Side-chain swaps in a nanobody designed against Arabidopsis thaliana WDR55

Target, WD repeat-containing protein 55 (WDR55): MEIDLGANAFGIDFHPSTNLVAAGLIDGHLHLYRYDSDSSLVRERKVRAHKESCRAVRFIDDGQRIVTASADCSILATDVETGAQVAHLENAHEDAVNTLINVTETTIASGDDKGCVKIWDTRQRSCSHEFNAHEDYISGMTFASDSMKLVVTSGDGTLSVCNLRTSKVQSQSEFSEDELLSVVIMKNGRKVICGTQNGTLLLYSWGFFKDCSDRFVDLAPNSVDALLKLDEDRLITGCDNGIISLVGILPNRIIQPIGSHDYPIEDLALSHDKKFLGSTAHDSMLKLWNLEEILEGSNVNSGNASGAAEDSDSDNDGMDLDNDPSKSSKGSKRKTKSKANTLNATNNFFADL

Starting nanobody (VHH): DVQLVESGGGLVQPGGSLRLSCAASGFTFNSYWVSWFRQAPGKEREFIGAISHTGYQTHYADSEKGRFTISRDNSKNTLYLQMNSLRPEDTAVYYCAAQHRYFVGYPSFYDYWGQGTLVTVSS

Computed backbone of the complex, before any changes:
Amino acid sequence: MEIDLGANAFGIDFHPSTNLVAAGLIDGHLHLYRYDSDSSLVRERKVRAHKESCRAVRFIDDGQRIVTASADCSILATDVETGAQVAHLENAHEDAVNTLINVTETTIASGDDKGCVKIWDTRQRSCSHEFNAHEDYISGMTFASDSMKLVVTSGDGTLSVCNLRTSKVQSQSEFSEDELLSVVIMKNGRKVICGTQNGTLLLYSWGFFKDCSDRFVDLAPNSVDALLKLDEDRLITGCDNGIISLVGILPNRIIQPIGSHDYPIEDLALSHDKKFLGSTAHDSMLKLWNLEEILEGSNVNSGNASGAAEDSDSDNDGMDLDNDPSKSSKGSKRKTKSKANTLNATNNFFADL
Amino acid sequence: DVQLVESGGGLVQPGGSLRLSCAASGFTFNSYWVSWFRQAPGKEREFIGAISHTGYQTHYADSEKGRFTISRDNSKNTLYLQMNSLRPEDTAVYYCAAQHRYFVGYPSFYDYWGQGTLVTVSS
Repeated sequence: MEIDLGANAFGIDFHPSTNLVAAGLIDGHLHLYRYDSDSSLVRERKVRAHKESCRAVRFIDDGQRIVTASADCSILATDVETGAQVAHLENAHEDAVNTLINVTETTIASGDDKGCVKIWDTRQRSCSHEFNAHEDYISGMTFASDSMKLVVTSGDGTLSVCNLRTSKVQSQSEFSEDELLSVVIMKNGRKVICGTQNGTLLLYSWGFFKDCSDRFVDLAPNSVDALLKLDEDRLITGCDNGIISLVGILPNRIIQPIGSHDYPIEDLALSHDKKFLGSTAHDSMLKLWNLEEILEGSNVNSGNASGAAEDSDSDNDGMDLDNDPSKSSKGSKRKTKSKANTLNATNNFFADL
Repeated sequence: DVQLVESGGGLVQPGGSLRLSCAASGFTFNSYWVSWFRQAPGKEREFIGAISHTGYQTHYADSEKGRFTISRDNSKNTLYLQMNSLRPEDTAVYYCAAQHRYFVGYPSFYDYWGQGTLVTVSS
């Protein structure tokens, strides 16, 4: 199901317990949509949240409020039921704020275009931590709640780990030779996966962040602007070719397509019950994909995507889905794939890297 | 300093062809989406097309179906626009622009702009 937002959207987030989805728009508006399983997607609310683009959106307080961040350097909280402004941090950052994530029930993290990360107490409406590990825009953040550590990626080509207990940047990776655009934690906290501008996924082992332990290069050479954890073994990629894919990690493989936009993917989110995937792109569209139907169909037809078909078409040790979405004129994906990825026991899932 | 320098503009007759170039320096060209825009006198800047940092994805304004081809050579830090079947309404200043992550085709989201090259289509 899909709807034209009337303007391009940056961020998307799902309500934690009801069938609501929020989108932040390039014109500074916040939209709320109600959806159901019958493909109904109806705008419930439109709020003029910011003067400039609304770059990120997150539900807080069990979905009673929405936090938005903007290129106008502000952070705003809006009451979901009334649409009223609850709090406004007019100078939350010195630069455009382009990322938000939930950290705990009472804290959120924000990142800006110059590499500053701030942690906010949502009840006191105050900044509790500030981290300045990066020299370029913050691209992605993810939180490890058991260790109270925030993993941050940046356009400076590095990943950092910020310890919220000590208020210190605990570690930072070496330059990865490409911009890091997206990040998730997988494998029960053992692996950190980063999407890059050239289409490679970099796999870091938890605690060993200096350099990646593995690379997955079978995605086409299109930037991986969005990553979303589905479970401990599978993630969803959103790329600048508009393709949304289900991807397996260790063994590394492209399992199947999920959907597409005609323009670059901007953001991905899962509904609270994981029944729907929401996607936004540079086409002014919000799309909701019924994952239960898409994945149920694939279970019947997914023999080639199993680890059984990794090095042949028939089993986990033989599979070949050559689905790399593109190649650059520089940095051949075959060269990288043959060096880095043969240890993954994966194959070349994309034909046109 | 960052520079984007367009060249190849000039006078051409209707039905003719022209190839524009944009030379980039002072930034990591292969990390950017690059685009062509044009601006006719008295009109707003108009998106023509964009090409991804790798060159594998291209997007064109609907009005430019099949007449214009955007390409790039990352080894030369150069963006190209091949224009065919030119019409008098294609008369404009043509600009190249570069952006990192933001929306394609929105002028306010481009980090760098060239100075422009004039194309005149006239008999």

The site consisted mostly of target loops. In the starting design, the binder's CDR3 placed Phe103, Tyr106 and Phe109 around target Ile26, Tyr102 against Phe10, Arg55 and Asp113, and His100 and Arg101 against Tyr137. CDR1 and CDR2 met target Gln197, Asn241, Tyr263 and Pro264. Numbering runs sequentially along each chain and follows no antibody scheme. All structures and outcomes here were computed, not measured, and real binding may differ.

1. His100Leu + Phe103Thr was predicted to diminish binding greatly relative to the starting design. Binder His100 had rested on target Tyr137 and hydrogen-bonded to Glu179, while Phe103 had nestled among target Asn8, Ala9, Phe10, Ile26, Glu266 and His282. The variant could not be placed reliably on the target. Losing the polar bond, the aromatic ring or both may have been responsible.

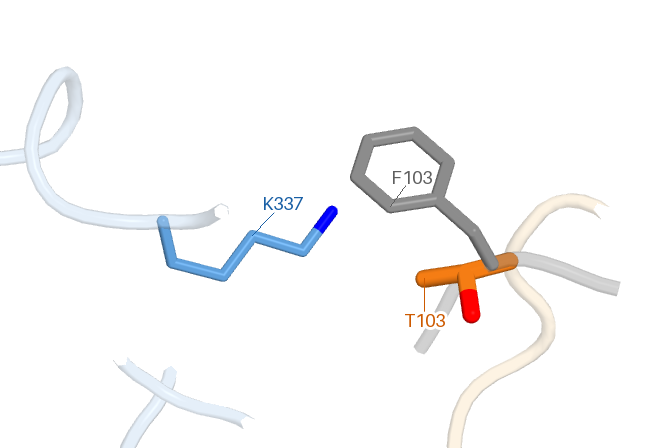
Phe103Thr with target Lys337, the old binder overlaid on the new pose; close-ups show the old side chain in gray, the new one in orange and target residues in blue. Only one of the repeated predictions is pictured each time, with dashes for its possible hydrogen bonds; only those that persist from model to model count as bonds in the text.

2. His53Asn + Phe103Tyr was also predicted to diminish binding sharply. In CDR2, His53 had lain against target Gln197 and hydrogen-bonded to its backbone. No dependable pose emerged after the swaps. The hydroxyl added at binder position 103 may have fitted poorly in a partly nonpolar pocket, but this round alone could not separate the two changes.

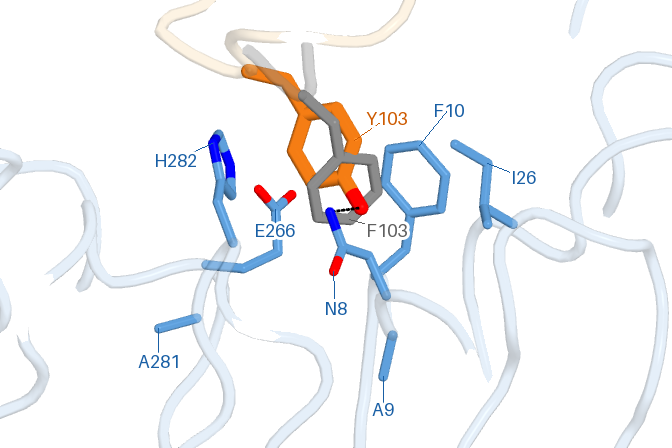
Phe103Tyr with target Asn8, Ala9, Phe10, Ile26, Glu266, Ala281 and His282.

3. His100Arg + Val104Ile was predicted to boost binding greatly, and both CDR3 swaps were carried forward. Where histidine had offered a hydrogen bond to target Glu179, the longer, positively charged Arg100 formed salt bridges with Asp136 and Glu179. Binder Val104 had only grazed target His282, whereas Ile104 packed against Tyr263. Charge pairing and added nonpolar contact were both plausible contributors, and neither swap was made alone.

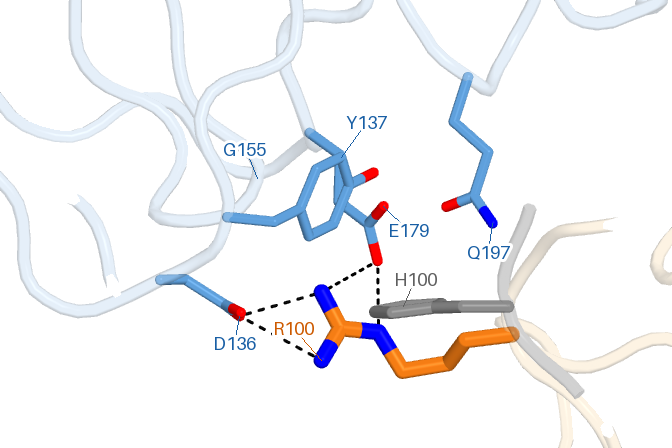
His100Arg with target Asp136, Tyr137, Gly155, Glu179 and Gln197.

4. His53Gln was predicted to diminish binding severely against the best design so far. Binder Gln53 left target Gln197 and hydrogen-bonded to Asn222 and Asp320. The pose shifted, giving CDR1 new contacts with the target's C-terminal region but breaking the bridge from binder Arg100 to target Asp136 and the packing of binder Trp33 on target Asp240. This rearrangement probably cost more than it returned.

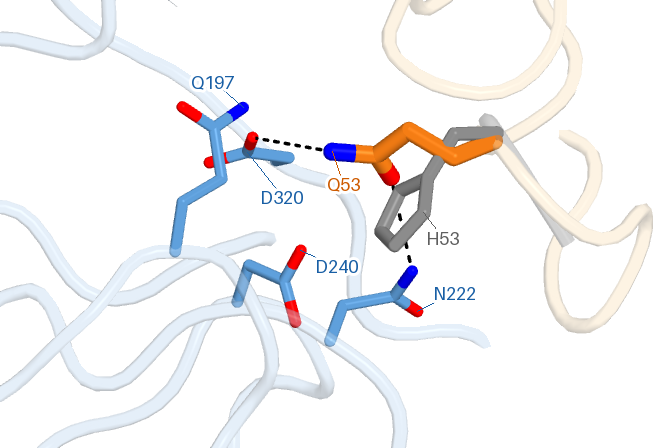
His53Gln with target Gln197, Asn222, Asp240 and Asp320, the old binder overlaid on the new pose.

5. His53Asn, now on its own, left predicted binding about the same and was not kept. The shorter side chain merely brushed target Gln197 and Asp240, so the histidine's hydrogen bond appeared dispensable. This pointed to Phe103Tyr as the likelier problem in round 2, although CDR3 had since changed.

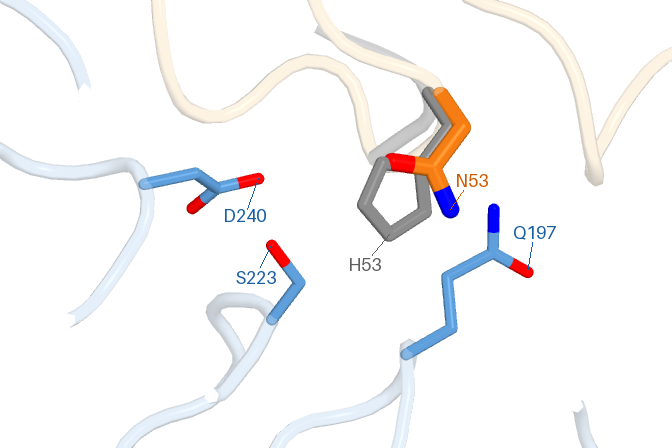
His53Asn with target Gln197, Ser223 and Asp240.

6. His53Arg gave a slight predicted boost to binding and joined the best design so far. Binder Arg53 still lay against target Gln197, hydrogen-bonded to it and to Ser223, and formed a salt bridge with Asp240. Binder Trp33 gained a hydrogen bond to target Asp240, while binder Gln57 lost one to target Asn222. A long cationic donor seemed to suit this polar, acidic patch.

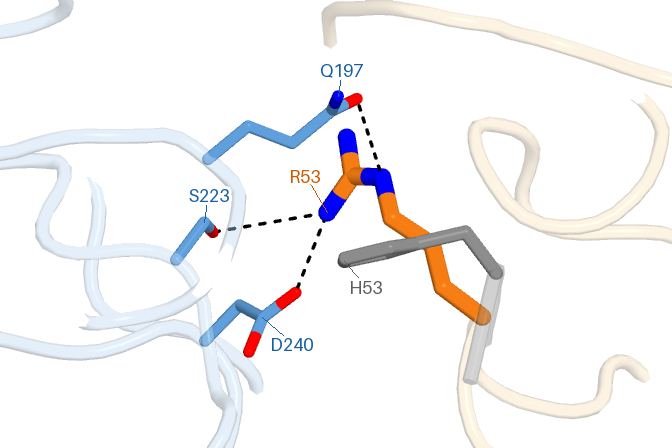
His53Arg with target Gln197, Ser223 and Asp240.

7. With His59Trp in CDR2, predicted binding was essentially unchanged, and histidine stayed. The indole kept the contact with target Tyr263, added Pro264 and Thr342 through Asn344, and hydrogen-bonded to the Leu343 backbone. However, binder Trp33 exchanged target Asp240 and Pro264 for other partners, so gains and losses may have cancelled.

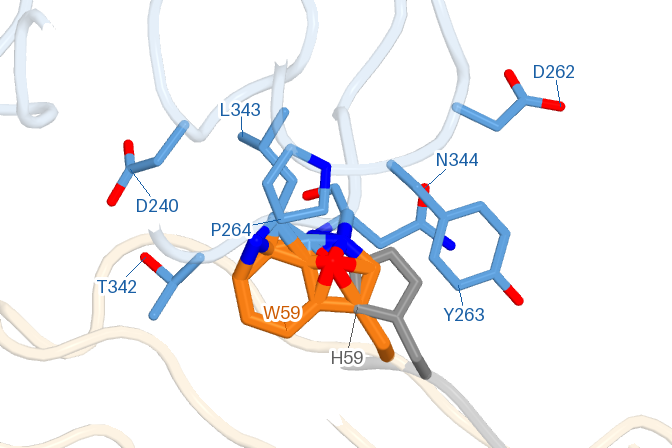
His59Trp with target Tyr263, Pro264, Thr342, Leu343 and Asn344.

8. Ser31Tyr in CDR1 was predicted to diminish binding and was dropped. In the best design so far, serine had only skimmed target Gln197, and tyrosine made similarly faint contact with Glu177, Glu179 and Gln197. Binder Phe103 gained contact with target Ala9, while binder Trp33 lost its hydrogen bond to target Asp240. These small changes did not clearly explain the decline.

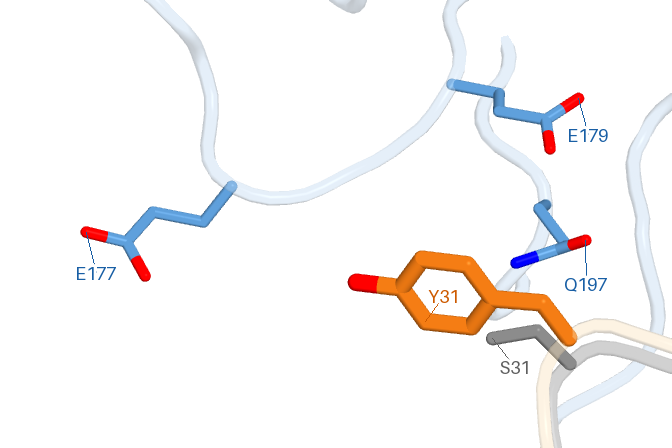
Ser31Tyr with target Glu177, Glu179 and Gln197.

9. Ile104Met was predicted to diminish binding greatly, so isoleucine was retained. Binder Ile104 had leaned on target Tyr263, but the methionine variant yielded no trustworthy pose. Because valine and isoleucine both supported a defined interface, a compact β-branched residue may have helped to shape CDR3 in a way that flexible methionine could not.

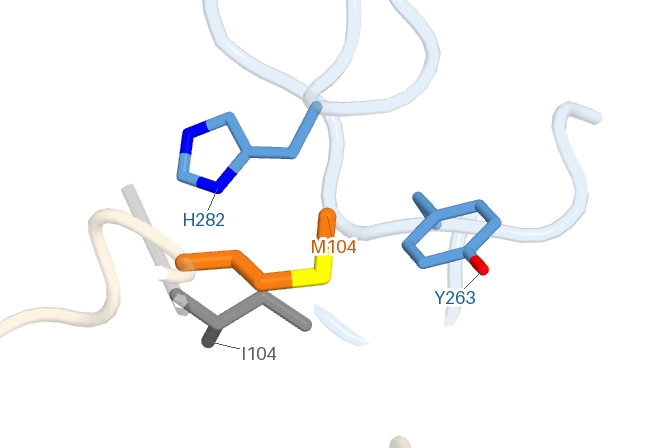
Ile104Met with target Tyr263 and His282.

10. His59Ile diminished predicted binding and was set aside. Like histidine, isoleucine touched target Tyr263, but binder Trp33 lost its packing on target Asp240, and binder Tyr56 picked up target Asp322 and Asp324. A branched aliphatic group may have seated this part of the binder less well than a flat ring.

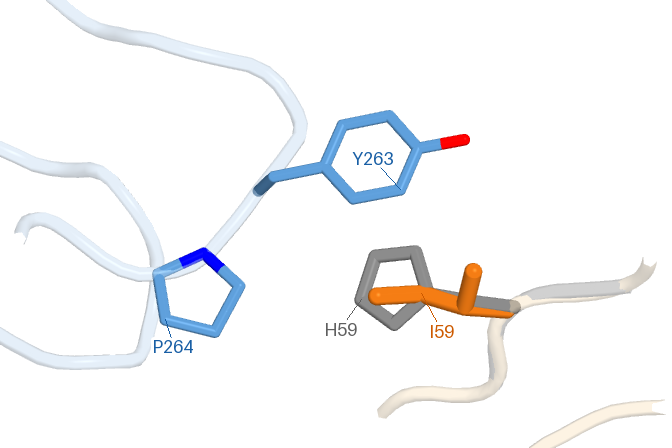
His59Ile with target Tyr263 and Pro264, the old binder overlaid on the new pose.

11. His59Tyr was predicted to boost binding and was carried forward. Tyrosine kept the contact with target Tyr263, extended it to Pro264 and hydrogen-bonded to the Asp240 backbone. New hydrogen bonds also linked binder Thr54 to the target Pro221 backbone, and the binder Ile104 backbone to target His282. These gains apparently outweighed target Asp240 losing its hydrogen bond with binder Trp33 and its salt bridge with Arg53. The phenol probably combined ring packing with polar reach while disturbing Trp33 less than the bulkier indole had.

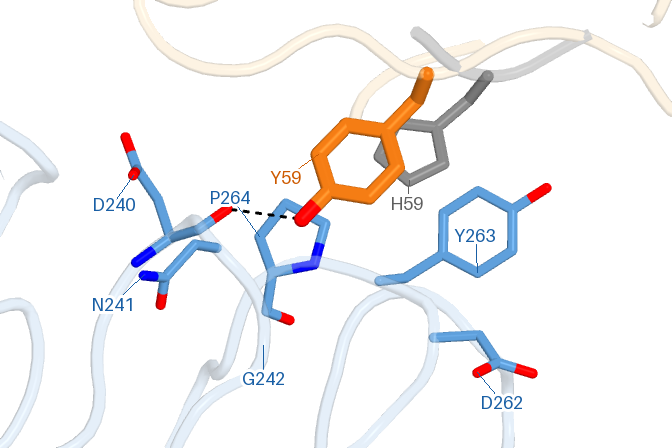
His59Tyr with target Asp240, Asn241, Gly242, Asp262, Tyr263 and Pro264.

12. Phe103Ser was predicted to diminish binding steeply and was discarded. The ring's broad packing, including that against target Phe10, Ile26 and His282, gave way to a hydrogen bond with Asn8. Binder Arg100 also lost contact with target Tyr137. Serine was presumably too small and polar to fill the pocket, and new CDR2 contacts did not compensate.

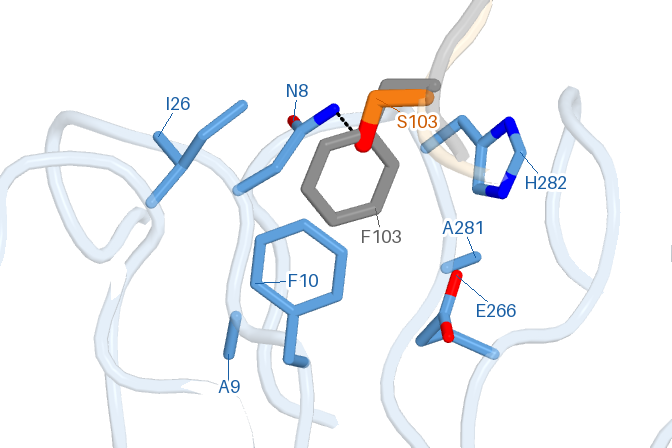
Phe103Ser with target Asn8, Ala9, Phe10, Ile26, Glu266, Ala281 and His282.

13. Thr28Val in CDR1 made no appreciable difference to predicted binding and was not adopted. Neither residue touched the target consistently, which probably explained why replacing a hydroxyl with a methyl mattered little. The contacts of binder Arg100 with target Tyr137 and binder Phe103 with target Ala9 lapsed without evident cost.

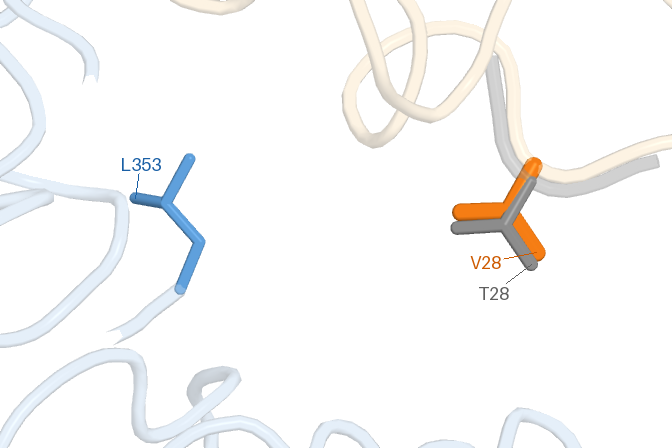
Thr28Val with target Leu353.

14. Thr28Phe likewise left predicted binding about level, and threonine remained. Even this large ring found no stable partner on the target. The same contacts lapsed as in round 13, while binder Tyr59 and Tyr60 gained hydrogen bonds with target Asn241 and Tyr263, respectively.

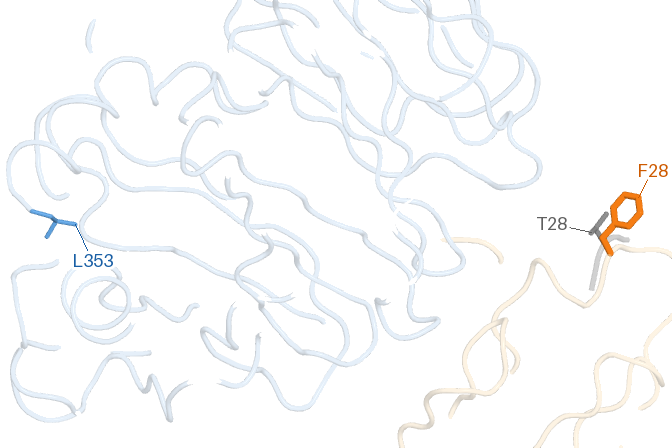
Thr28Phe with target Leu353.

The best design overall came from round 11 and carried His53Arg + His59Tyr + His100Arg + Val104Ile. Together these swaps were predicted to boost binding greatly over the start, with a confidently modelled interface.

Final nanobody: DVQLVESGGGLVQPGGSLRLSCAASGFTFNSYWVSWFRQAPGKEREFIGAISRTGYQTYYADSEKGRFTISRDNSKNTLYLQMNSLRPEDTAVYYCAAQRRYFIGYPSFYDYWGQGTLVTVSS

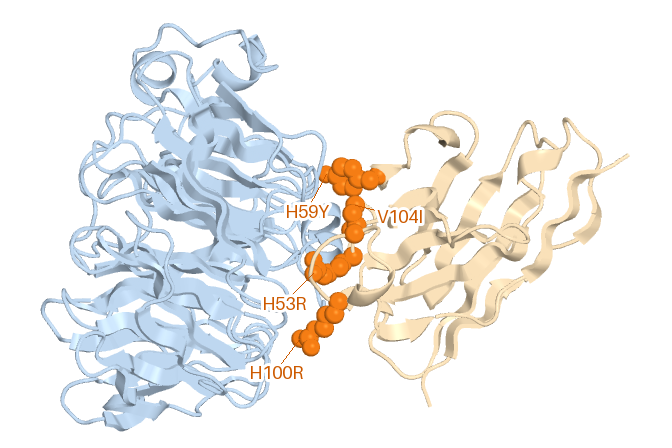
The whole final complex, with the target in pale blue, the binder in pale orange and side chains that differ from the start as orange spheres.

The predictions favored an interface built on an aromatic, positively charged CDR3. Binder Phe103 filled the pocket by target Phe10, Ile26 and His282, alongside Tyr102, Tyr106 and Phe109, which were never varied. Binder Arg100, facing target Asp136 and Glu179, was favored jointly with β-branched Ile104 on target Tyr263, while the unvaried Arg101 paired with target Asp113. In CDR2, position 59 did best with tyrosine against target Tyr263 and Pro264, and position 53 slightly preferred arginine near target Gln197. In CDR1, Trp33 covered target Asp240 and Pro264, whereas position 28 was indifferent to the swaps tried. The predictions argued against replacing binder Phe103, most directly with serine, and against methionine at 104, glutamine at 53, isoleucine at 59 and tyrosine at 31.